# Side-chain substitutions in a minibinder for ribosomal protein bS6

The target was small ribosomal subunit protein bS6 from Chloroflexota.

Target sequence: MRDYELVAIISPEVDEEGMSKIVEKVTQSINSRGGAVEEIKDWGKRRLAYPVRKFMDAEYIVARFKLMPKAIKELEREIGASGDILRYLVVNVSG

Starting binder sequence: SLEAFRFRLSGGLTAYESALNIIVNYRASGGEDISPERAKELDEKIEKFLENPSIAEELLEVAEKAFEEFEKRYEERRRAEQ

Folding the sequences together gives this model.
Amino acid sequence: MRDYELVAIISPEVDEEGMSKIVEKVTQSINSRGGAVEEIKDWGKRRLAYPVRKFMDAEYIVARFKLMPKAIKELEREIGASGDILRYLVVNVSG
Amino acid sequence: SLEAFRFRLSGGLTAYESALNIIVNYRASGGEDISPERAKELDEKIEKFLENPSIAEELLEVAEKAFEEFEKRYEERRRAEQ
Repeated sequence: MRDYELVAIISPEVDEEGMSKIVEKVTQSINSRGGAVEEIKDWGKRRLAYPVRKFMDAEYIVARFKLMPKAIKELEREIGASGDILRYLVVNVSG
Repeated sequence: SLEAFRFRLSGGLTAYESALNIIVNYRASGGEDISPERAKELDEKIEKFLENPSIAEELLEVAEKAFEEFEKRYEERRRAEQ
């Protein structure tokens, strides 16, 4: 088990209900792979220096979680398949 | 200790957050406006950062140099279109 942080950039067109569904999906994706979500923070909308799919801003969410390193690629594939997640990063924050 | 590490990186609104924003924006641009050598150096540093974010300042230094080249080319294109 390693400590990770997912940073996800969400379409600004997504409403509150859609955000809740995205958070739920991310949580289930991690849990179904034997991981555990410790915290999810909404960093709010941030201005983008370059447009992503013509959006000039996006909502940032940050999820702290634990997962086996071997499961990261499959997690990334599932997250990348979501149309409302414009970009994502997974950072290994194990100390 | 994880919470202390996380506070240091995020509470300063600092190298870590800047590195994340740079990566997001760099990947959105496609990297077309920087030299292949700078792009390779940046890509390698990004991968190291994703596995060890304590090197965020090193990533920012590499990105700053590549960013200077990008801004220069961007301004040249913008002026040519005027």

All structures and outcomes described here were predicted rather than measured, and real binding may differ.

## 1. L20K and P53E

What happened to predicted binding with L20K and P53E was that it went down. In the starting design, the first parent, L20 on helix 2 lay against target V7 and W43, and loop residue P53 against target V91 and V93. The variant could not be placed reliably, plausibly because charges suited these nonpolar patches poorly.

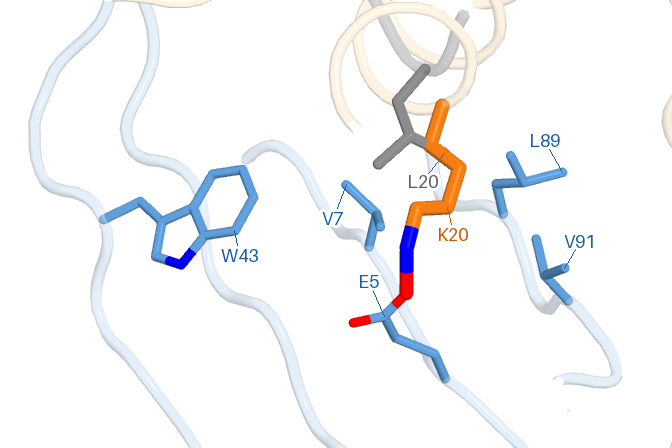
L20K, with the old side chain gray, the new one orange, and target residues including V7 and W43 blue. Only one of the repeated predictions is pictured each time, with dashes for its possible hydrogen bonds; the text goes by what most predictions agree on, which may be fewer bonds.

## 2. F5A and F67I

Modelled binding after F5A and F67I was weaker. F5, on helix 1, had made no consistent target contact, and F67, on helix 4, had only grazed target Y50. Such marginal contacts did not explain why the variant lacked a dependable binding mode.

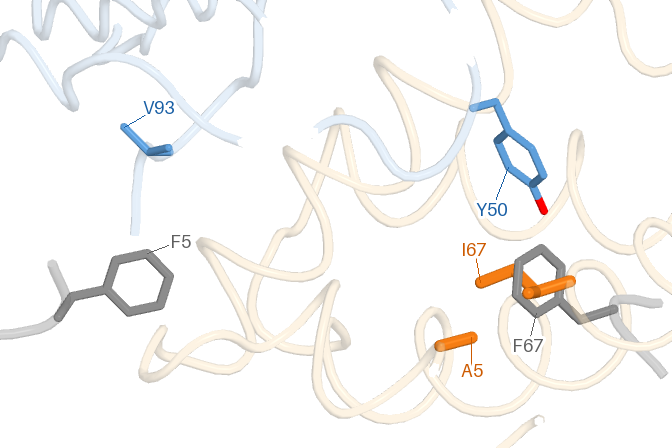
F67I and F5A, shown with target Y50 and V93.

## 3. L9F

L9F left the design an equally good binder in the prediction. The new ring on helix 1 reached target A49, where leucine had no lasting contact, while binder L20 lost touch with target W43. Gain and loss may have cancelled, and the starting design remained the parent.

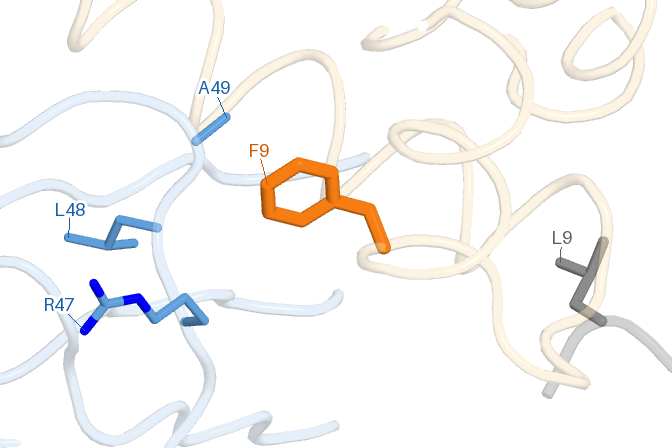
L9F beside target R47, L48 and A49, with the old binder superimposed on the new pose.

## 4. E51K and P53A

Here is what E51K and P53A did: they lowered predicted affinity. E51, on helix 3, had hydrogen-bonded to target N92, and P53 had rested on target V91 and V93. Reversing the charge or removing the ring could have loosened this patch, but the variant's placement was too uncertain to tell.

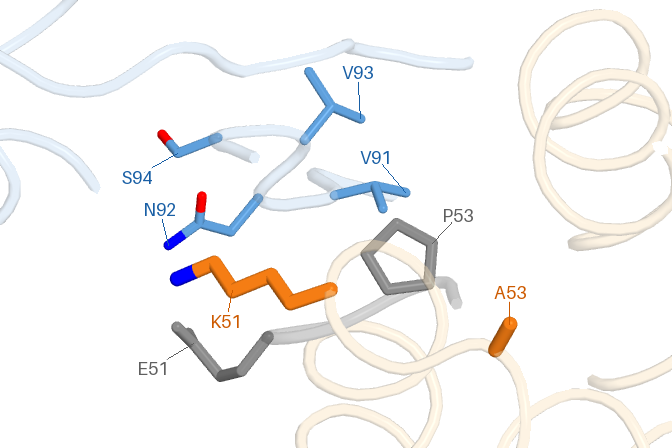
P53A and E51K near target V91, N92 and V93, with the variant superimposed on the parent's pose.

## 5. N21A

Given N21A, the model expected greatly improved binding. N21, on helix 2, had hydrogen-bonded to target Y60; alanine instead nestled against that tyrosine and bonded to it through the backbone. The binder shifted, so that loop residue G11 formed a backbone hydrogen bond to target R46 and nearby L13 met target W43 and R46.

Binder L20 and N25 gave up packing against target W43 and A49, respectively, and binder L50 lost its backbone bond to target N92. The smaller side chain apparently allowed a better overall seating. This variant became the parent.

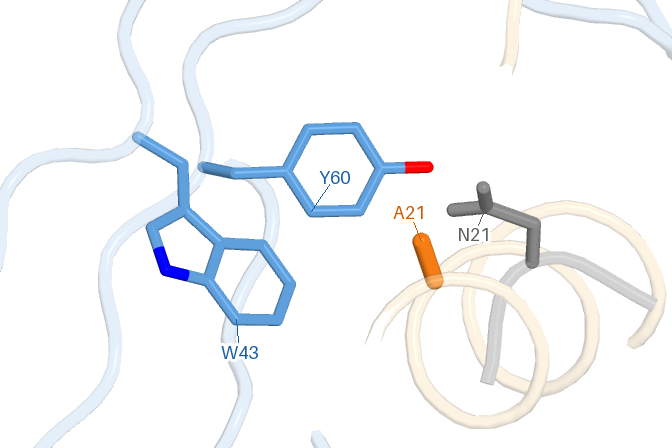
N21A beside target W43 and Y60.

## 6. G11E, A21E and V24I

With G11E, A21E and V24I, computed binding went down. E21 formed a salt bridge with target R46, but the binder moved, and positions 11 and 13 lost their hold on the target. I24, on helix 2, kept target I9 while trading R87 and Y88 for L89. The new charge pair seemingly could not repay the losses.

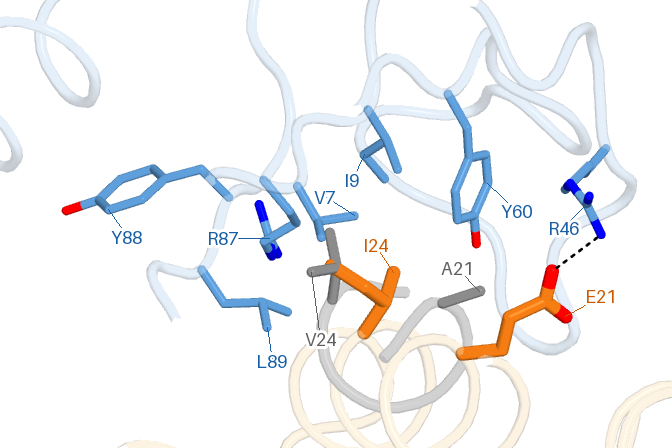
V24I and A21E among target I9, R46, Y60 and L89.

## 7. R8V, I23V and V24L

Predicted binding after R8V, I23V and V24L was much weaker. In the parent, R8 on helix 1 had touched target R47, I23 had met target L89, and V24 had fitted among target I9, R87 and Y88. No trustworthy arrangement emerged for the variant. Shape may have mattered as much as hydrophobicity on helix 2, although no substitution was tested alone.

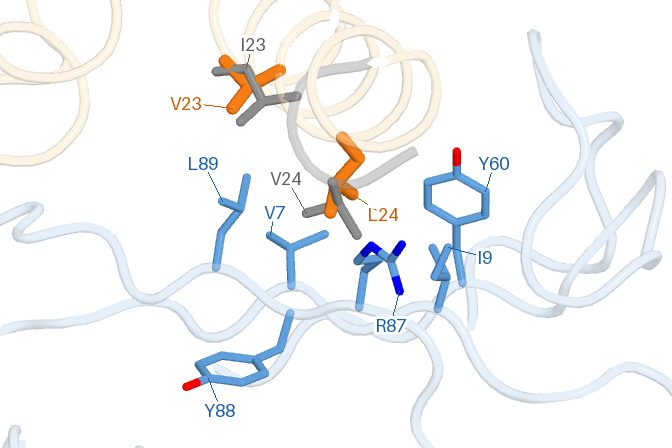
V24L and I23V with target I9, R87, Y88 and L89.

## 8. R8K and A63L

R8K and A63L left the design a weaker binder in the model. K8 still lay against target R47, without the close approach of like charges, and L63 on helix 4 preserved the backbone hydrogen bond to target Y50. Binder L9 even gained contact with target R46 and Y60, so the contacts did not account for the decline.

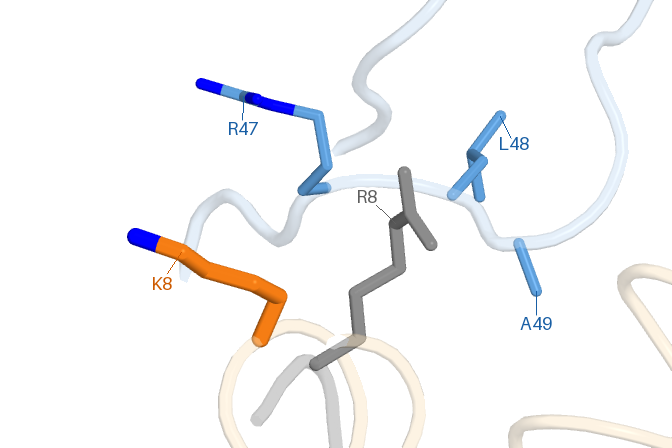
R8K near target R47, L48 and A49.

## 9. L9F and S10A

What L9F and S10A did was raise predicted affinity. Whereas L9 had no stable partner, F9 spread across target R47, L48 and A49; loop position 10, previously free, now brushed target R46. Binder A21 also gained target W43, and binder R27 gained target R87. Since L9F alone had been neutral earlier, the benefit may have depended on S10A or on the seating that followed N21A. Both substitutions were carried forward.

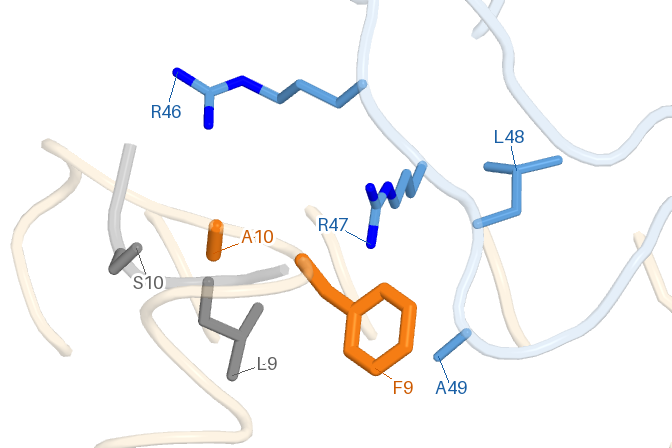
L9F and S10A alongside target R46 through A49.

## 10. Y16F, A21I and L50F

Given Y16F, A21I and L50F, the model expected sharply diminished binding. Glancing contacts became fuller, with F16 on target V93 and F50 on target L89 and V91, while I21 retained target W43 and Y60. However, binder F5 stopped packing against target A49, as did binder R27 against target R87. Extra bulk may have disturbed the wider fit.

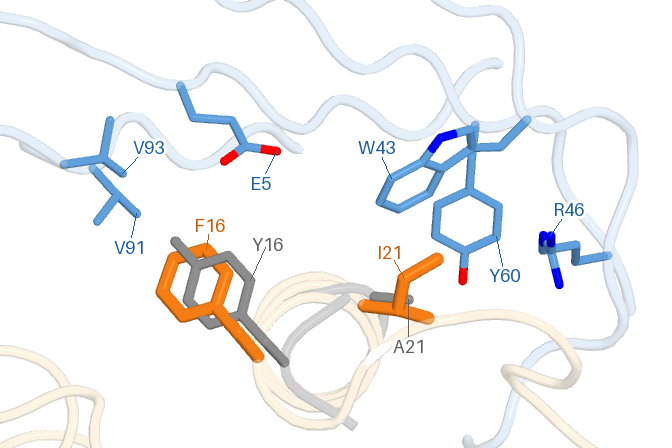
A21I and Y16F with target W43, Y60, V91 and V93.

## 11. S29R, A66L and F70G

What happened to modelled binding with S29R, A66L and F70G was that it fell steeply. Positions 29 and 66 stayed against target Y50, but G70 lost the phenylalanine's contact with target P51. Packing of binder A21 with target W43, and binder R27 with target R87, also disappeared. Crowding around the tyrosine, or glycine destabilizing helix 4, might have contributed.

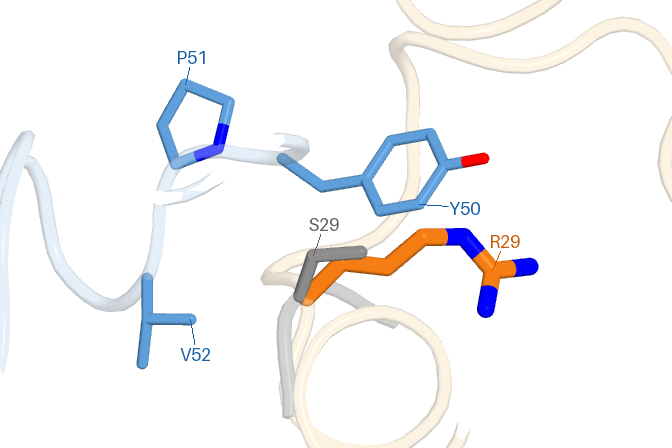
S29R beside target Y50, P51 and V52.

## 12. F67S, F70N and Y74R

Computed binding after F67S, F70N and Y74R was stronger. S67 maintained contact with target A49 and Y50 and added a hydrogen bond to the A49 backbone. N70 only skimmed target P51, but R74 settled against it, unlike the former tyrosine. A small hydroxyl group plausibly suited this loop's accessible backbone, though credit belonged to the set. All three entered the parent.

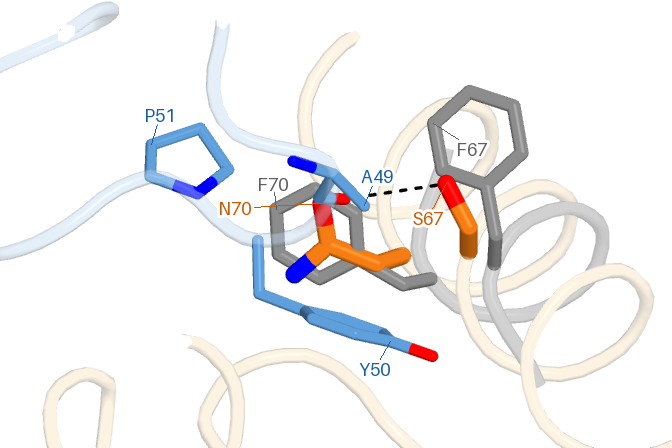
F67S and F70N with target A49, Y50 and P51.

## 13. L13D and S67T

L13D and S67T left the design a far weaker binder by prediction. Aspartate lost the leucine's contacts with target W43 and R46, despite a charge complementary to arginine. T67 hydrogen-bonded to target Y50 in place of the A49 backbone. Either the lost nonpolar surface or the redirected bond could have been costly.

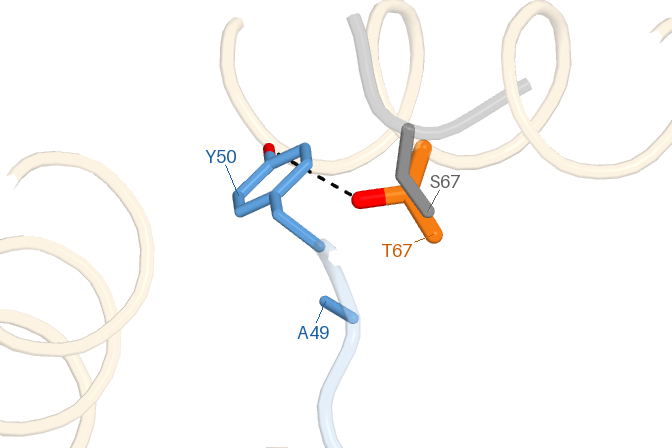
S67T next to target A49 and Y50.

## 14. E17G and A21I

Here is what E17G and A21I did: they greatly lowered expected affinity. Both parent residues had leaned on target W43, and A21 on target Y60 as well. The variant had no well-defined position on the target. Glycine may have weakened helix 2, and isoleucine may have been too large beside the rings.

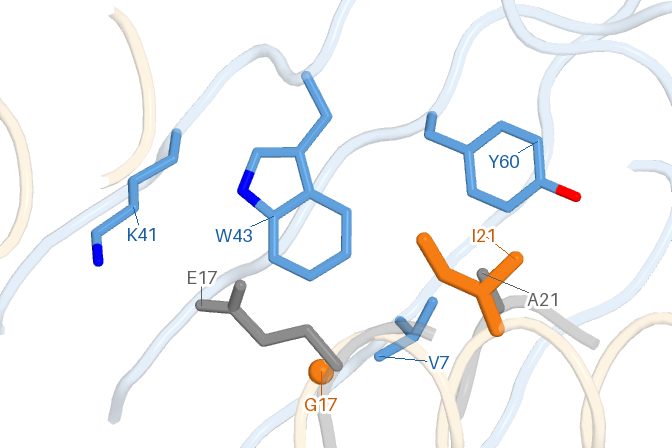
A21I and E17G near target K41, W43 and Y60.

## 15. F9H, G11P and A21M

Given F9H, G11P and A21M, the model expected severely diminished binding. F9 had covered target R47 through A49, G11 had bonded to target R46, and A21 had adjoined target W43 and Y60. The variant's geometry was unresolved, leaving the more polar ring, the constrained loop and the longer side chain all possible causes.

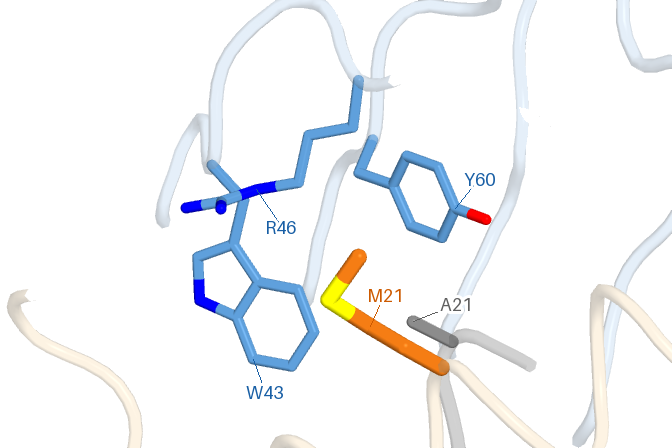
A21M among target W43, R46 and Y60.

## 16. L20W, N25W and R74I

With L20W, N25W and R74I, predicted binding went far down. L20 had contacted target V7, R74 had contacted target P51, and N25 had hydrogen-bonded to the backbone of target A49 and Y50. No reliable complex was obtained. Tryptophan probably could not reproduce the asparagine's bonds, and the large rings may have crowded helix 2 off the target.

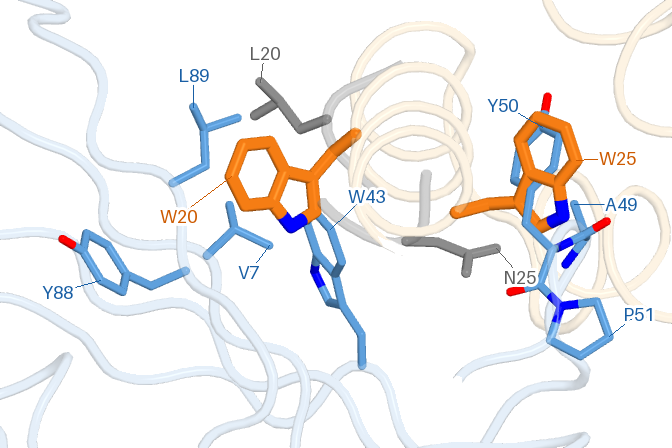
L20W and N25W with target V7, W43, A49 and Y50, the variant overlaid on the parent's pose.

## 17. R8Y and I22V

Modelled binding after R8Y and I22V was weaker. Y8 removed the like charge near target R47 but found no regular partner. V22, on helix 2, met target Y50 more fully than isoleucine had, and binder F9 gained target Y60. These changes offered no clear reason for the loss, and the parent was retained.

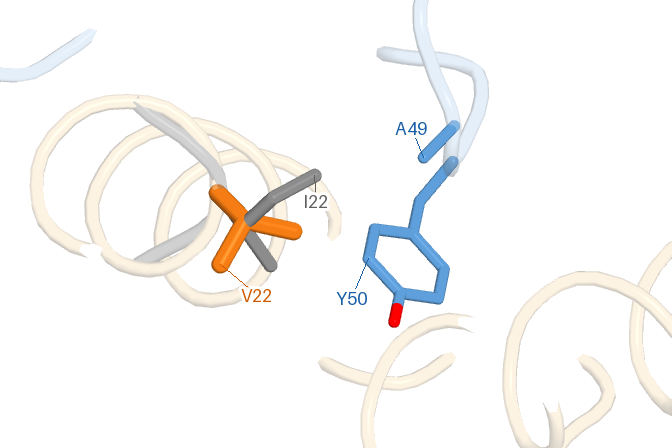
I22V beside target A49 and Y50.

## What the predictions favored

The best design was variant 12, which carried L9F, S10A, N21A, F67S, F70N and Y74R. Its interface was modelled with confidence, and it was predicted to bind far better than the start.

Final binder sequence: SLEAFRFRFAGGLTAYESALAIIVNYRASGGEDISPERAKELDEKIEKFLENPSIAEELLEVAEKASEENEKRREERRRAEQ

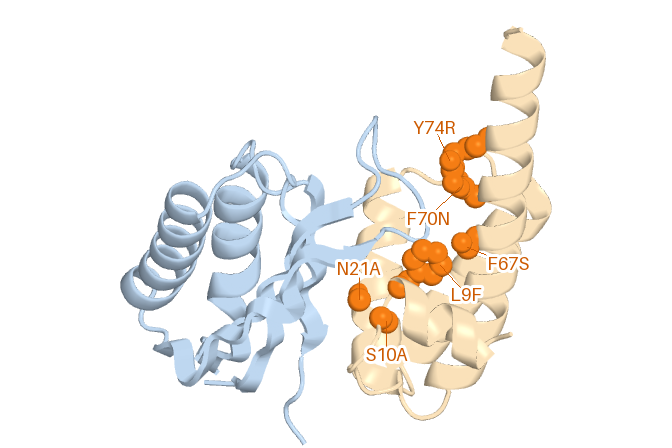
The final complex, with the target pale blue, the binder pale orange, and side chains differing from the start as orange spheres.

The predictions favored compact nonpolar side chains where helix 2 crossed the target's strands: L20 against target V7, A21 against W43 and Y60, I23 against L89, and V24 among I9, Y60, R87 and Y88. Only N21A had its benefit isolated. Alongside, they favored an aromatic F9 over target R47 through A49, glycine at 11 bonding to target R46, and a hydrophobic L13 on target W43 and R46. At the target's A49 to P51 loop, the preferred binder offered small polar N25 and S67 to the backbone and the long R74 to the proline.

Disfavored variants, all with several substitutions, included those with larger residues at binder positions 21, 24 or 25, charges at 13 or 20, glycine within helices, or replacements of R8, G11 or P53. Added contacts, even a salt bridge, did not ensure better predicted binding.